Side-chain swaps in an antibody Fv against a Klebsiella prophage protein

The starting design was an antibody Fv modelled against a prophage protein from the Klebsiella/Raoultella group. All structures and binding outcomes described here were computed rather than measured. Residues are numbered sequentially along each chain, not by an antibody scheme.

Target: MNTEYFNGLKAGFKGAPLDAENAIFPVVDMINAASFLLRTAGRHETGMILLEIAEEYASLVAENINRGDTEAHDE

Starting design: VH: EVQLVESGGGVVQPGGSLRLSCVASGFTFSNYSMNWVRQAPGKGLEWVAFVYYVVDLKYYAESVRGRFTISRDDSKNTVFLQMDSLRPEDTAIYYCAKGAGGYYNILGGLALDHWGQGTLVTVSS VL: QSALTQPASVSGSPGQSITISCTGTTSDIGGDGYVSWYQQHPGKAPKAIIFDDSKRPSGISNRFSGSKFGNTASLTISGLQAEDEADYYCAALGGEFTLLFGGGTKVTVL

Folding the sequences together gives this model.
């Protein structure tokens, strides 16, 4: 993930936890909700949108952890 | 114990604007979705708006879409409702309501486990 | 307007059981969606009494029970008491994280 894209995601998720211990709960929440919506008639598009948001957030958290291994994290 | 205190209600003319605030205490505000629900005089409950706790994910009732904006400031434990282009049919008590926590918080966040006392909005000439 | 149908009123005598129905569609009640129930006494804010179809929040009497079958959710109040006299609203998930409320049911204790 390049730095410009990483900073864009970080800005989009401003205020969200970026450490693994706190971020795992909203990641699980978004995945479970997306899974439910994808199995529900008439809600498939909303399920896909939420799944994409969950993927972006999880990727941001993972990248923040990788960068934090060499720097102080900003959580 | 959970407390939600709404403010900002009042009397305005049609086409006017108001901003409602709801100050939260007794829980970790940043971990819960927040909602506005209204009740017109002598009428039932109508859900108005929802904001998720992780990302700027917002949803609105069709009756207010494009006119109302929900927002939150986690540093102040506060959720807001900016109401523009107000109409007489927007006259109601506006309640702030906390979503239930845990797994499925987006879906369970539409289970409204704590409610404020409400603030009255009157839109009349 | 509500998209969920509730009876306008239900009455019962103290000690009896009453049931309030809430009928919707497959996309709100009939699927794997969540139904919640709220009690509102006159002049007071609503209070959650059932969420996730059948779960009671802490402090809610086990006299209140929720169930769902097909496109209809039901709230049952057993051992009816005078303080149960209130308005009751069901709610279910609508499209795109919207919440739909029923029109409300006035419970009268005779």

The Fv lay across a largely helical surface. In CDR-H2, heavy Y52 through V55 covered target F13, P26, M30, I53 and Y57. CDR-H3 made backbone hydrogen bonds to target D29 and rested on target V28, M30, A33, F36 and L50. The light chain met target F36, L37 and T46, and its backbone hydrogen-bonded to target R43 in a loop. Each mutant was built on, and compared with, the best design so far, called the template.

Mutant 1 carried heavy Y103->S + heavy I106->F + light S27->E. Heavy Y103 had touched target V28, heavy I106 had contacted target D29, M30, A33 and L50, and the light S27 backbone had bonded to target R43. The predicted interaction gained strength, and this mutant became the template. Heavy S103 made no steady contact, heavy F106 only grazed target A33, and light E27 kept the backbone bond. Target R43 gained a salt bridge from light D28 and a backbone bond from light G95, while light Y34 reached target F36. A firmer light-chain grip may have helped, but no one swap could be credited.

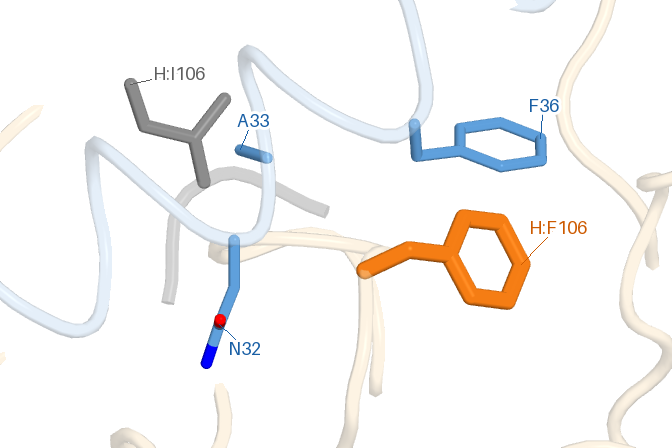
Heavy I106->F near target N32, A33 and F36, with the old binder laid onto the new pose; in close-ups the old side chain is gray, the new one orange and target residues blue. These views use one predicted model apiece and draw its polar contacts as dashes; the text follows the consensus of the predictions, so the two can differ.

Mutant 2 carried light G94->E, at a CDR-L3 glycine that brushed target R43. The swap compromised predicted affinity and was dropped. The glutamate also only brushed the arginine, and the light D28 salt bridge was lost, along with heavy-chain contacts to target P26 and Y57. A nearby opposite charge was not enough, perhaps because the loop needed glycine's flexibility.

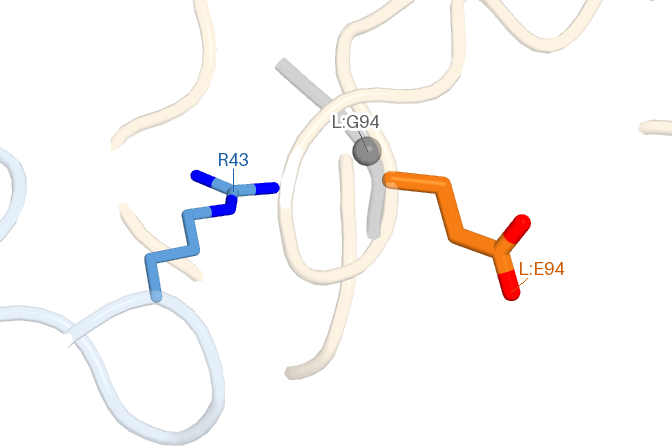
Light G94->E beside target R43.

Mutant 3 carried heavy Y52->F + heavy G102->D. The tyrosine had lain against target M30, and the glycine backbone had bonded to target D29. The complex was predicted to bind less tightly, and the template stood. No reliable binding geometry emerged. An aspartate beside target D29 could have been repelled, although the lost tyrosine hydroxyl may also have mattered.

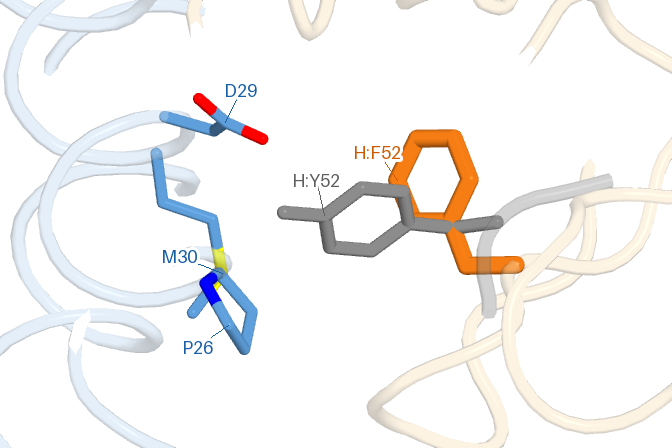
Heavy Y52->F with target P26, D29 and M30.

Mutant 4 carried heavy S30->Y, at a CDR-H1 serine that just reached target G15. A large impairment of predicted binding followed, and the swap was discarded. The model could not place this Fv with confidence. The ring may have crowded the interface edge, but so slight an original contact explained little.

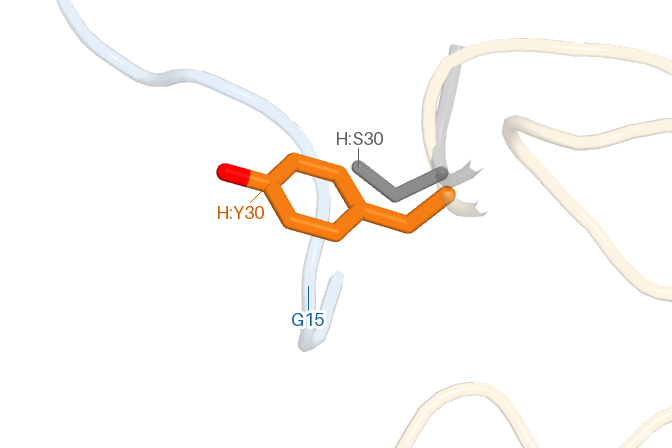
Heavy S30->Y near target G15.

Mutant 5 carried heavy V54->L, where valine had sat among target F13, P26, M30 and Y57. The swap was predicted to be highly beneficial, and the mutant became the template. Leucine kept all four partners and added target A16. Elsewhere, heavy Y104 met target F25 and light E96 met target E45, while heavy Y53 eased off target P26. The longer aliphatic side chain probably filled this hydrophobic hollow more completely.

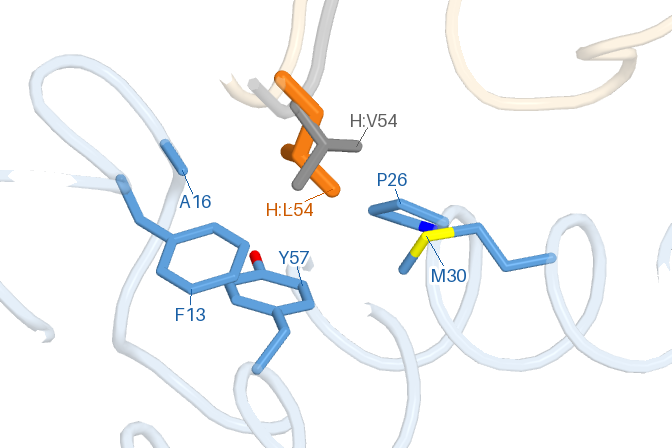
Heavy V54->L among target F13, A16, P26, M30 and Y57.

Mutant 6 carried heavy L54->Y + heavy L107->V. The first leucine had occupied that hollow, and the second had covered target A33, F36 and L37. The modelled interaction lost much of its strength, so neither swap was kept. Heavy Y54 left target F13 and Y57 for the stretch from target K14 to P17, and heavy V107 retained only target F36. Hydrophobic packing appeared to suffer at both sites, and the light D28 salt bridge also disappeared.

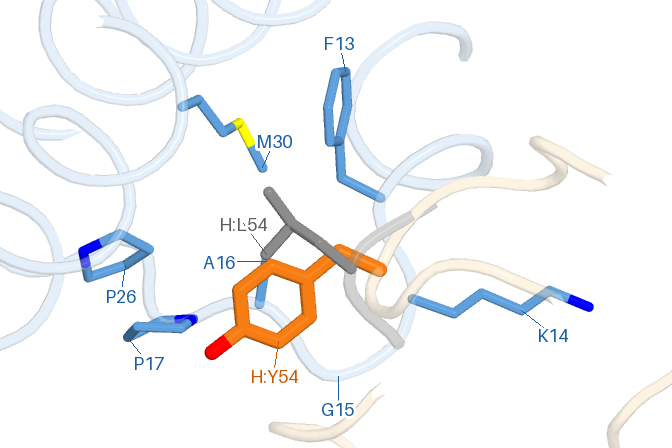
Heavy L54->Y with target F13, K14, G15, A16, P17, P26 and M30.

Mutant 7 carried heavy V55->I, at a valine resting on target F13 and I53. The swap severely compromised computed affinity and was rejected. Isoleucine touched the same two residues, while heavy L107 lost target L37. These contacts did not explain so large a loss, though the site may have lacked room for another carbon.

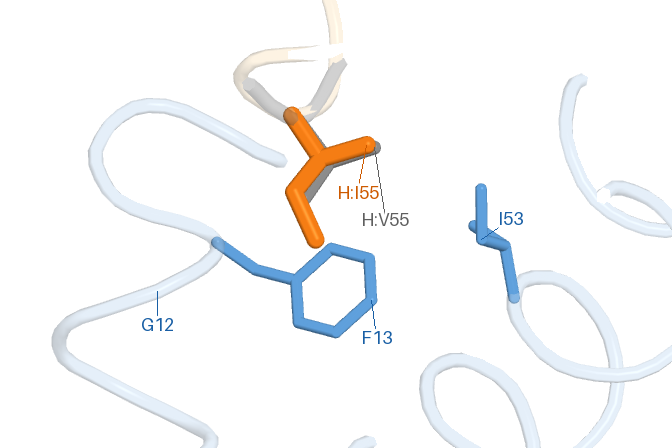
Heavy V55->I beside target G12, F13 and I53.

Mutant 8 carried heavy S103->Y, restoring the starting residue where serine now touched target P26. The complex was expected to bind less tightly, and serine stayed. Tyrosine contacted both target F25 and P26, but heavy L107 lost target L37. The small residue may have let CDR-H3 seat better as a whole, which suggested that it had contributed to mutant 1.

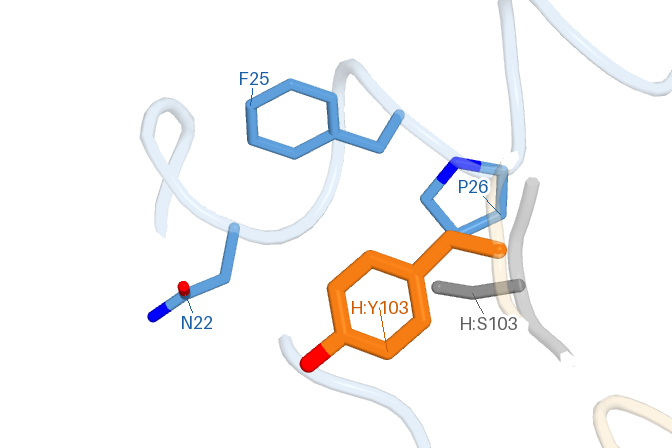
Heavy S103->Y near target N22, F25 and P26.

Mutant 9 carried heavy L54->Y alone, replacing the leucine among target F13, A16, P26, M30 and Y57. Predicted binding was greatly impaired, and the template was unchanged. Tyrosine again shifted toward target G15 through P17 and made a backbone bond with target K14, this time giving up target F13, M30 and Y57. It could thus account for a large loss without the second swap of mutant 6. The hollow seemed to suit a residue larger than valine but smaller than tyrosine.

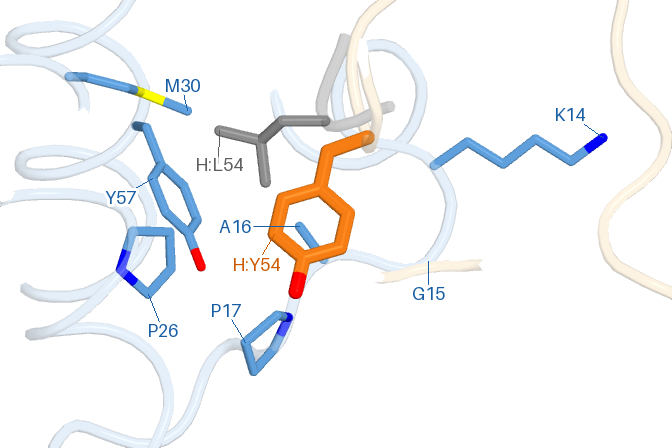
Heavy L54->Y with target K14, G15, A16, P17, P26, M30 and Y57.

Mutant 10 carried heavy F106->Y. In the template, phenylalanine lay on target A33 and L50 and bonded through its backbone to target D29. The swap was predicted to be highly detrimental and was not retained. The resulting pose was uncertain. Since isoleucine and phenylalanine had both been accommodated, the likely cost was pushing a hydroxyl into a nonpolar site.

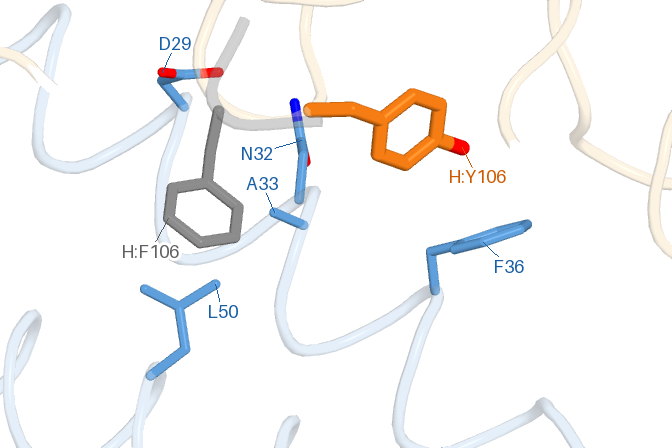
Heavy F106->Y with target D29, N32, A33, F36 and L50.

Mutant 11 carried heavy S103->I + heavy Y104->R + light F97->N. The old residues had touched target P26, F25 and T46, respectively. The predicted interaction weakened sharply, and the mutant was set aside. No dependable pose was found. Replacing two aromatic rings with polar groups probably removed useful packing, and isoleucine added bulk where serine had outperformed tyrosine.

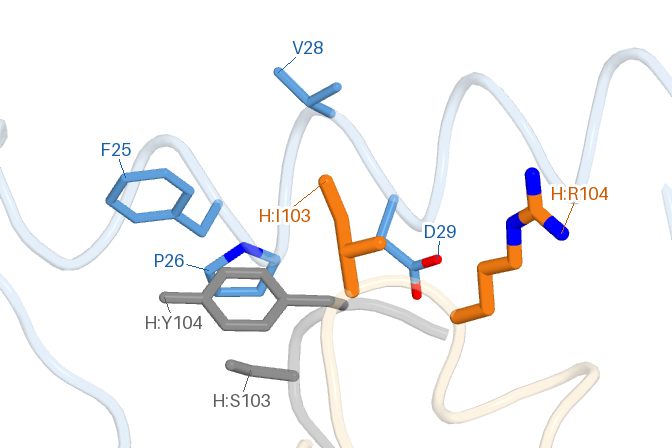
Heavy S103->I + heavy Y104->R near target F25, P26, V28 and D29, laid onto the template's pose.

Mutant 12 carried heavy Y59->T + heavy Y104->H + light E96->R. Heavy Y59 had skimmed target T46 and I49, and heavy Y104 had rested on target F25. Light E96 had lain against target R43 and E45 and hydrogen-bonded to target T46. The swaps cut predicted affinity steeply and were dropped. The Fv had no well-defined placement. Arginine might have been expected to suit target E45, but it could also have repelled target R43 and broken the bonds to target T46. The heavy-chain swaps remained possible causes.

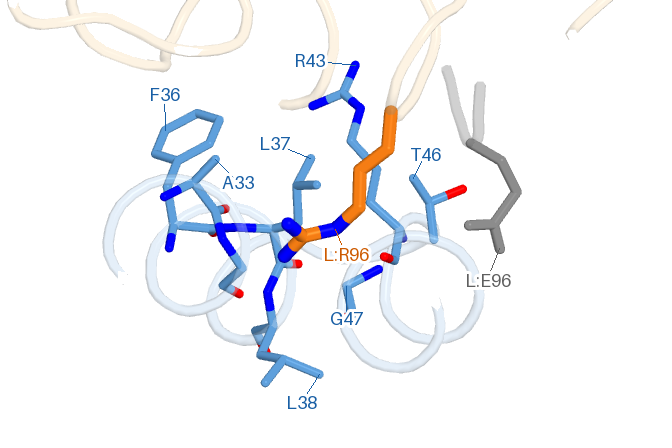
Light E96->R with target A33, A34, F36, L37, L38, R43, T46 and G47, laid onto the template's pose.

Mutant 13 carried heavy Y53->I + heavy Y104->I + light F97->Y. The old side chains had grazed target P26, covered target F25 and touched target T46, respectively. The complex was predicted to bind far less tightly, so the template stood. Its geometry was unresolved. Loss of the heavy Y104 ring was shared with the previous two mutants, making it a plausible but unproven cause.

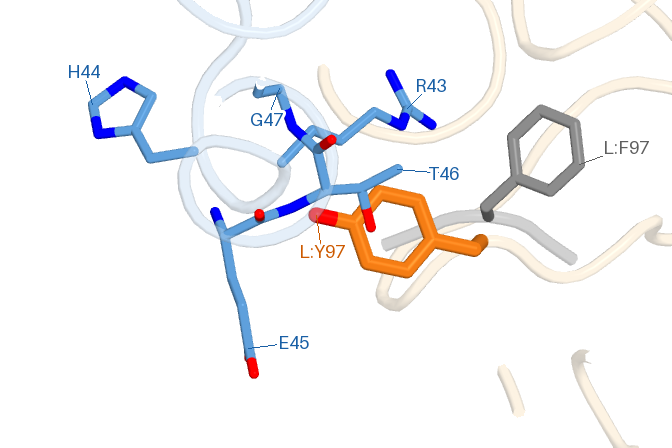
Light F97->Y near target R43, H44, E45, T46 and G47, laid onto the template's pose.

Mutant 14 carried light G95->R + light F97->W. The glycine backbone had bonded to target R43, and phenylalanine had touched target T46. Predicted binding was enhanced, and this became the template. Light R95 only skimmed target G42 and R43, whereas light W97 lay on target L37. Heavy Y53 gained a hydrogen bond to target D29, heavy L57 reached target I49, and heavy Y104 reached target P26. Among the losses were the light D28 salt bridge and the heavy N105 bond to target D29. The larger ring may have reseated the Fv favorably, but neither swap was tested alone.

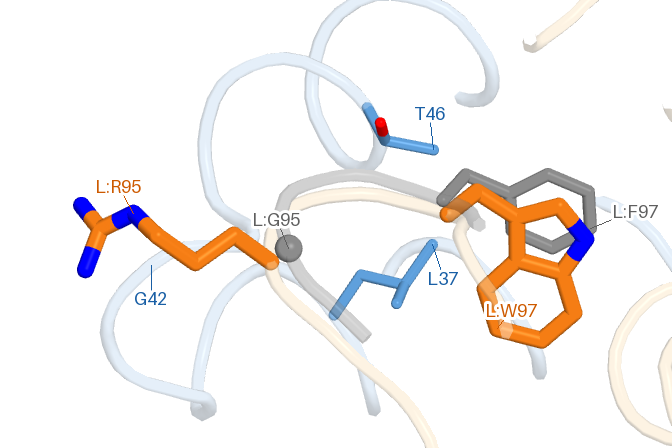
Light G95->R + light F97->W with target L37, G42 and T46.

Mutant 15 carried heavy L107->S + light D32->G + light G94->A. The leucine had covered target A33 and F36, the aspartate had touched target F36, and the glycine backbone had bonded to target R43. The set was predicted to be strongly detrimental and was discarded. Light A94 kept the bond, but heavy S107 held only target A33 and light G32 scarcely reached target F36. Uncovering that phenylalanine was a likely cost, although light L93 moved against it.

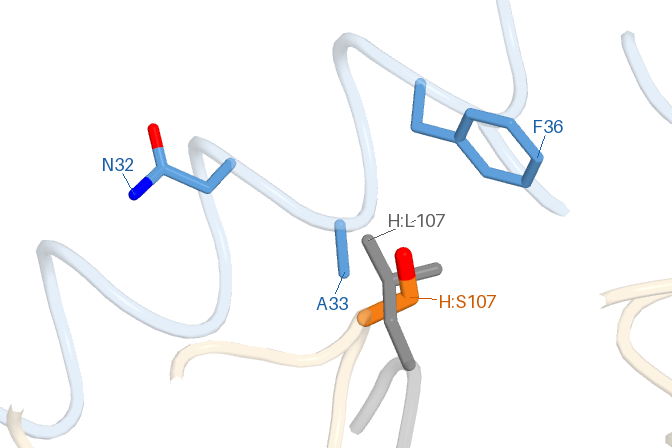
Heavy L107->S beside target N32, A33 and F36.

Mutant 16 carried heavy Y104->K + light L93->Y + light E96->K. Heavy Y104 had covered target F25 and P26, and the light L93 backbone had bonded to target R43. Light E96 had touched target R43 and bonded to target G42, E45 and T46. The computed interaction was much weaker, and the swaps were rejected. No trustworthy pose remained. As in mutant 12, loss of the heavy Y104 ring coincided with charge reversal at light E96, so their effects could not be separated.

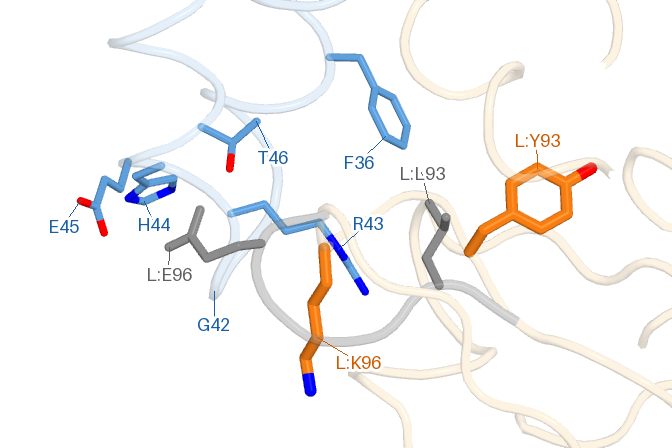
Light E96->K + light L93->Y near target F36, G42, R43, H44, E45 and T46, laid onto the template's pose.

Mutant 17 carried heavy Y53->R, at the tyrosine hydrogen-bonded to target D29. The swap greatly compromised predicted affinity, and tyrosine stayed. Arginine formed no salt bridge with the aspartate and merely brushed target P26, while heavy L57 lost target I49. The rigid ring probably positioned its hydrogen-bonding group better than the flexible arginine could.

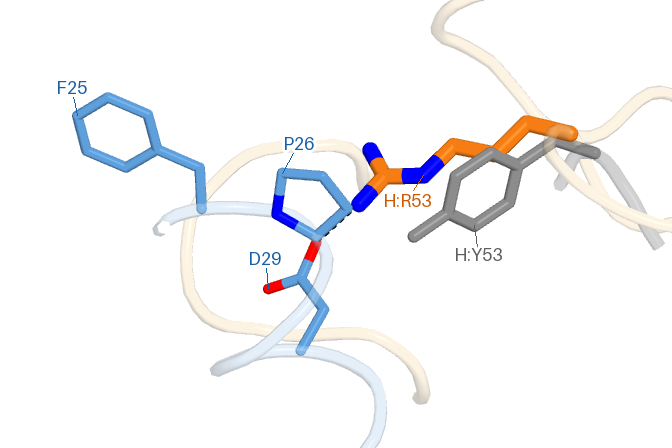
Heavy Y53->R with target F25, P26 and D29.

Mutant 18 carried heavy Y53->R + heavy L57->V + light R95->S. The old residues had bonded to target D29, rested on target I49 and skimmed target G42 and R43, respectively. The complex was predicted to bind far less tightly, and the template was kept. The model gave no secure placement. Heavy Y53->R had been costly alone, so little could be concluded about its companions.

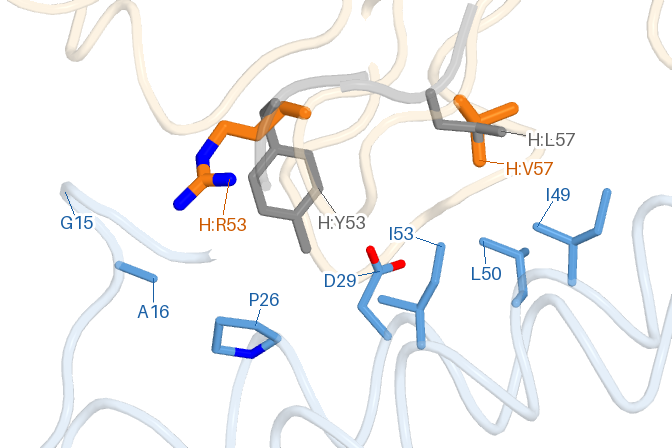
Heavy Y53->R + heavy L57->V with target G15, A16, P26, D29, I49, L50 and I53, laid onto the template's pose.

The best design overall was mutant 14, which had a confidently modelled interface and was predicted to bind far better than the start. It carried heavy V54->L + heavy Y103->S + heavy I106->F + light S27->E + light G95->R + light F97->W.

Final design: VH: EVQLVESGGGVVQPGGSLRLSCVASGFTFSNYSMNWVRQAPGKGLEWVAFVYYLVDLKYYAESVRGRFTISRDDSKNTVFLQMDSLRPEDTAIYYCAKGAGGSYNFLGGLALDHWGQGTLVTVSS VL: QSALTQPASVSGSPGQSITISCTGTTEDIGGDGYVSWYQQHPGKAPKAIIFDDSKRPSGISNRFSGSKFGNTASLTISGLQAEDEADYYCAALGREWTLLFGGGTKVTVL

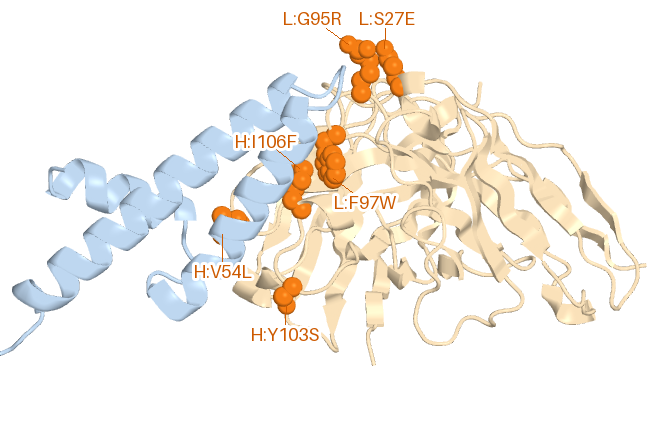
The whole final complex, with the target pale blue, the binder pale orange and side chains that differ from the start as orange spheres.

The predictions favored closely fitted nonpolar side chains on this target's helices. The clearest choices were leucine at heavy 54 for target F13, P26, M30 and Y57, valine at heavy 55 for target F13 and I53, and phenylalanine rather than tyrosine at heavy 106 for target A33 and L50. They also favored tyrosine at heavy 53 to bond with target D29, and small residues at heavy 30, heavy 103 and light 94.

Combined swaps gave less certain support to an aromatic ring at heavy 104 over target F25 and P26, leucine at heavy 107 over target F36, and tryptophan at light 97 on target L37. They likewise pointed to glutamate at light 96, bonding to target T46 beside the light-chain backbone that held target R43. The predictions argued against extra bulk at sites already filled, against stripping side chains from the target's exposed aromatic rings, and against adding a charge merely because an opposite one lay nearby.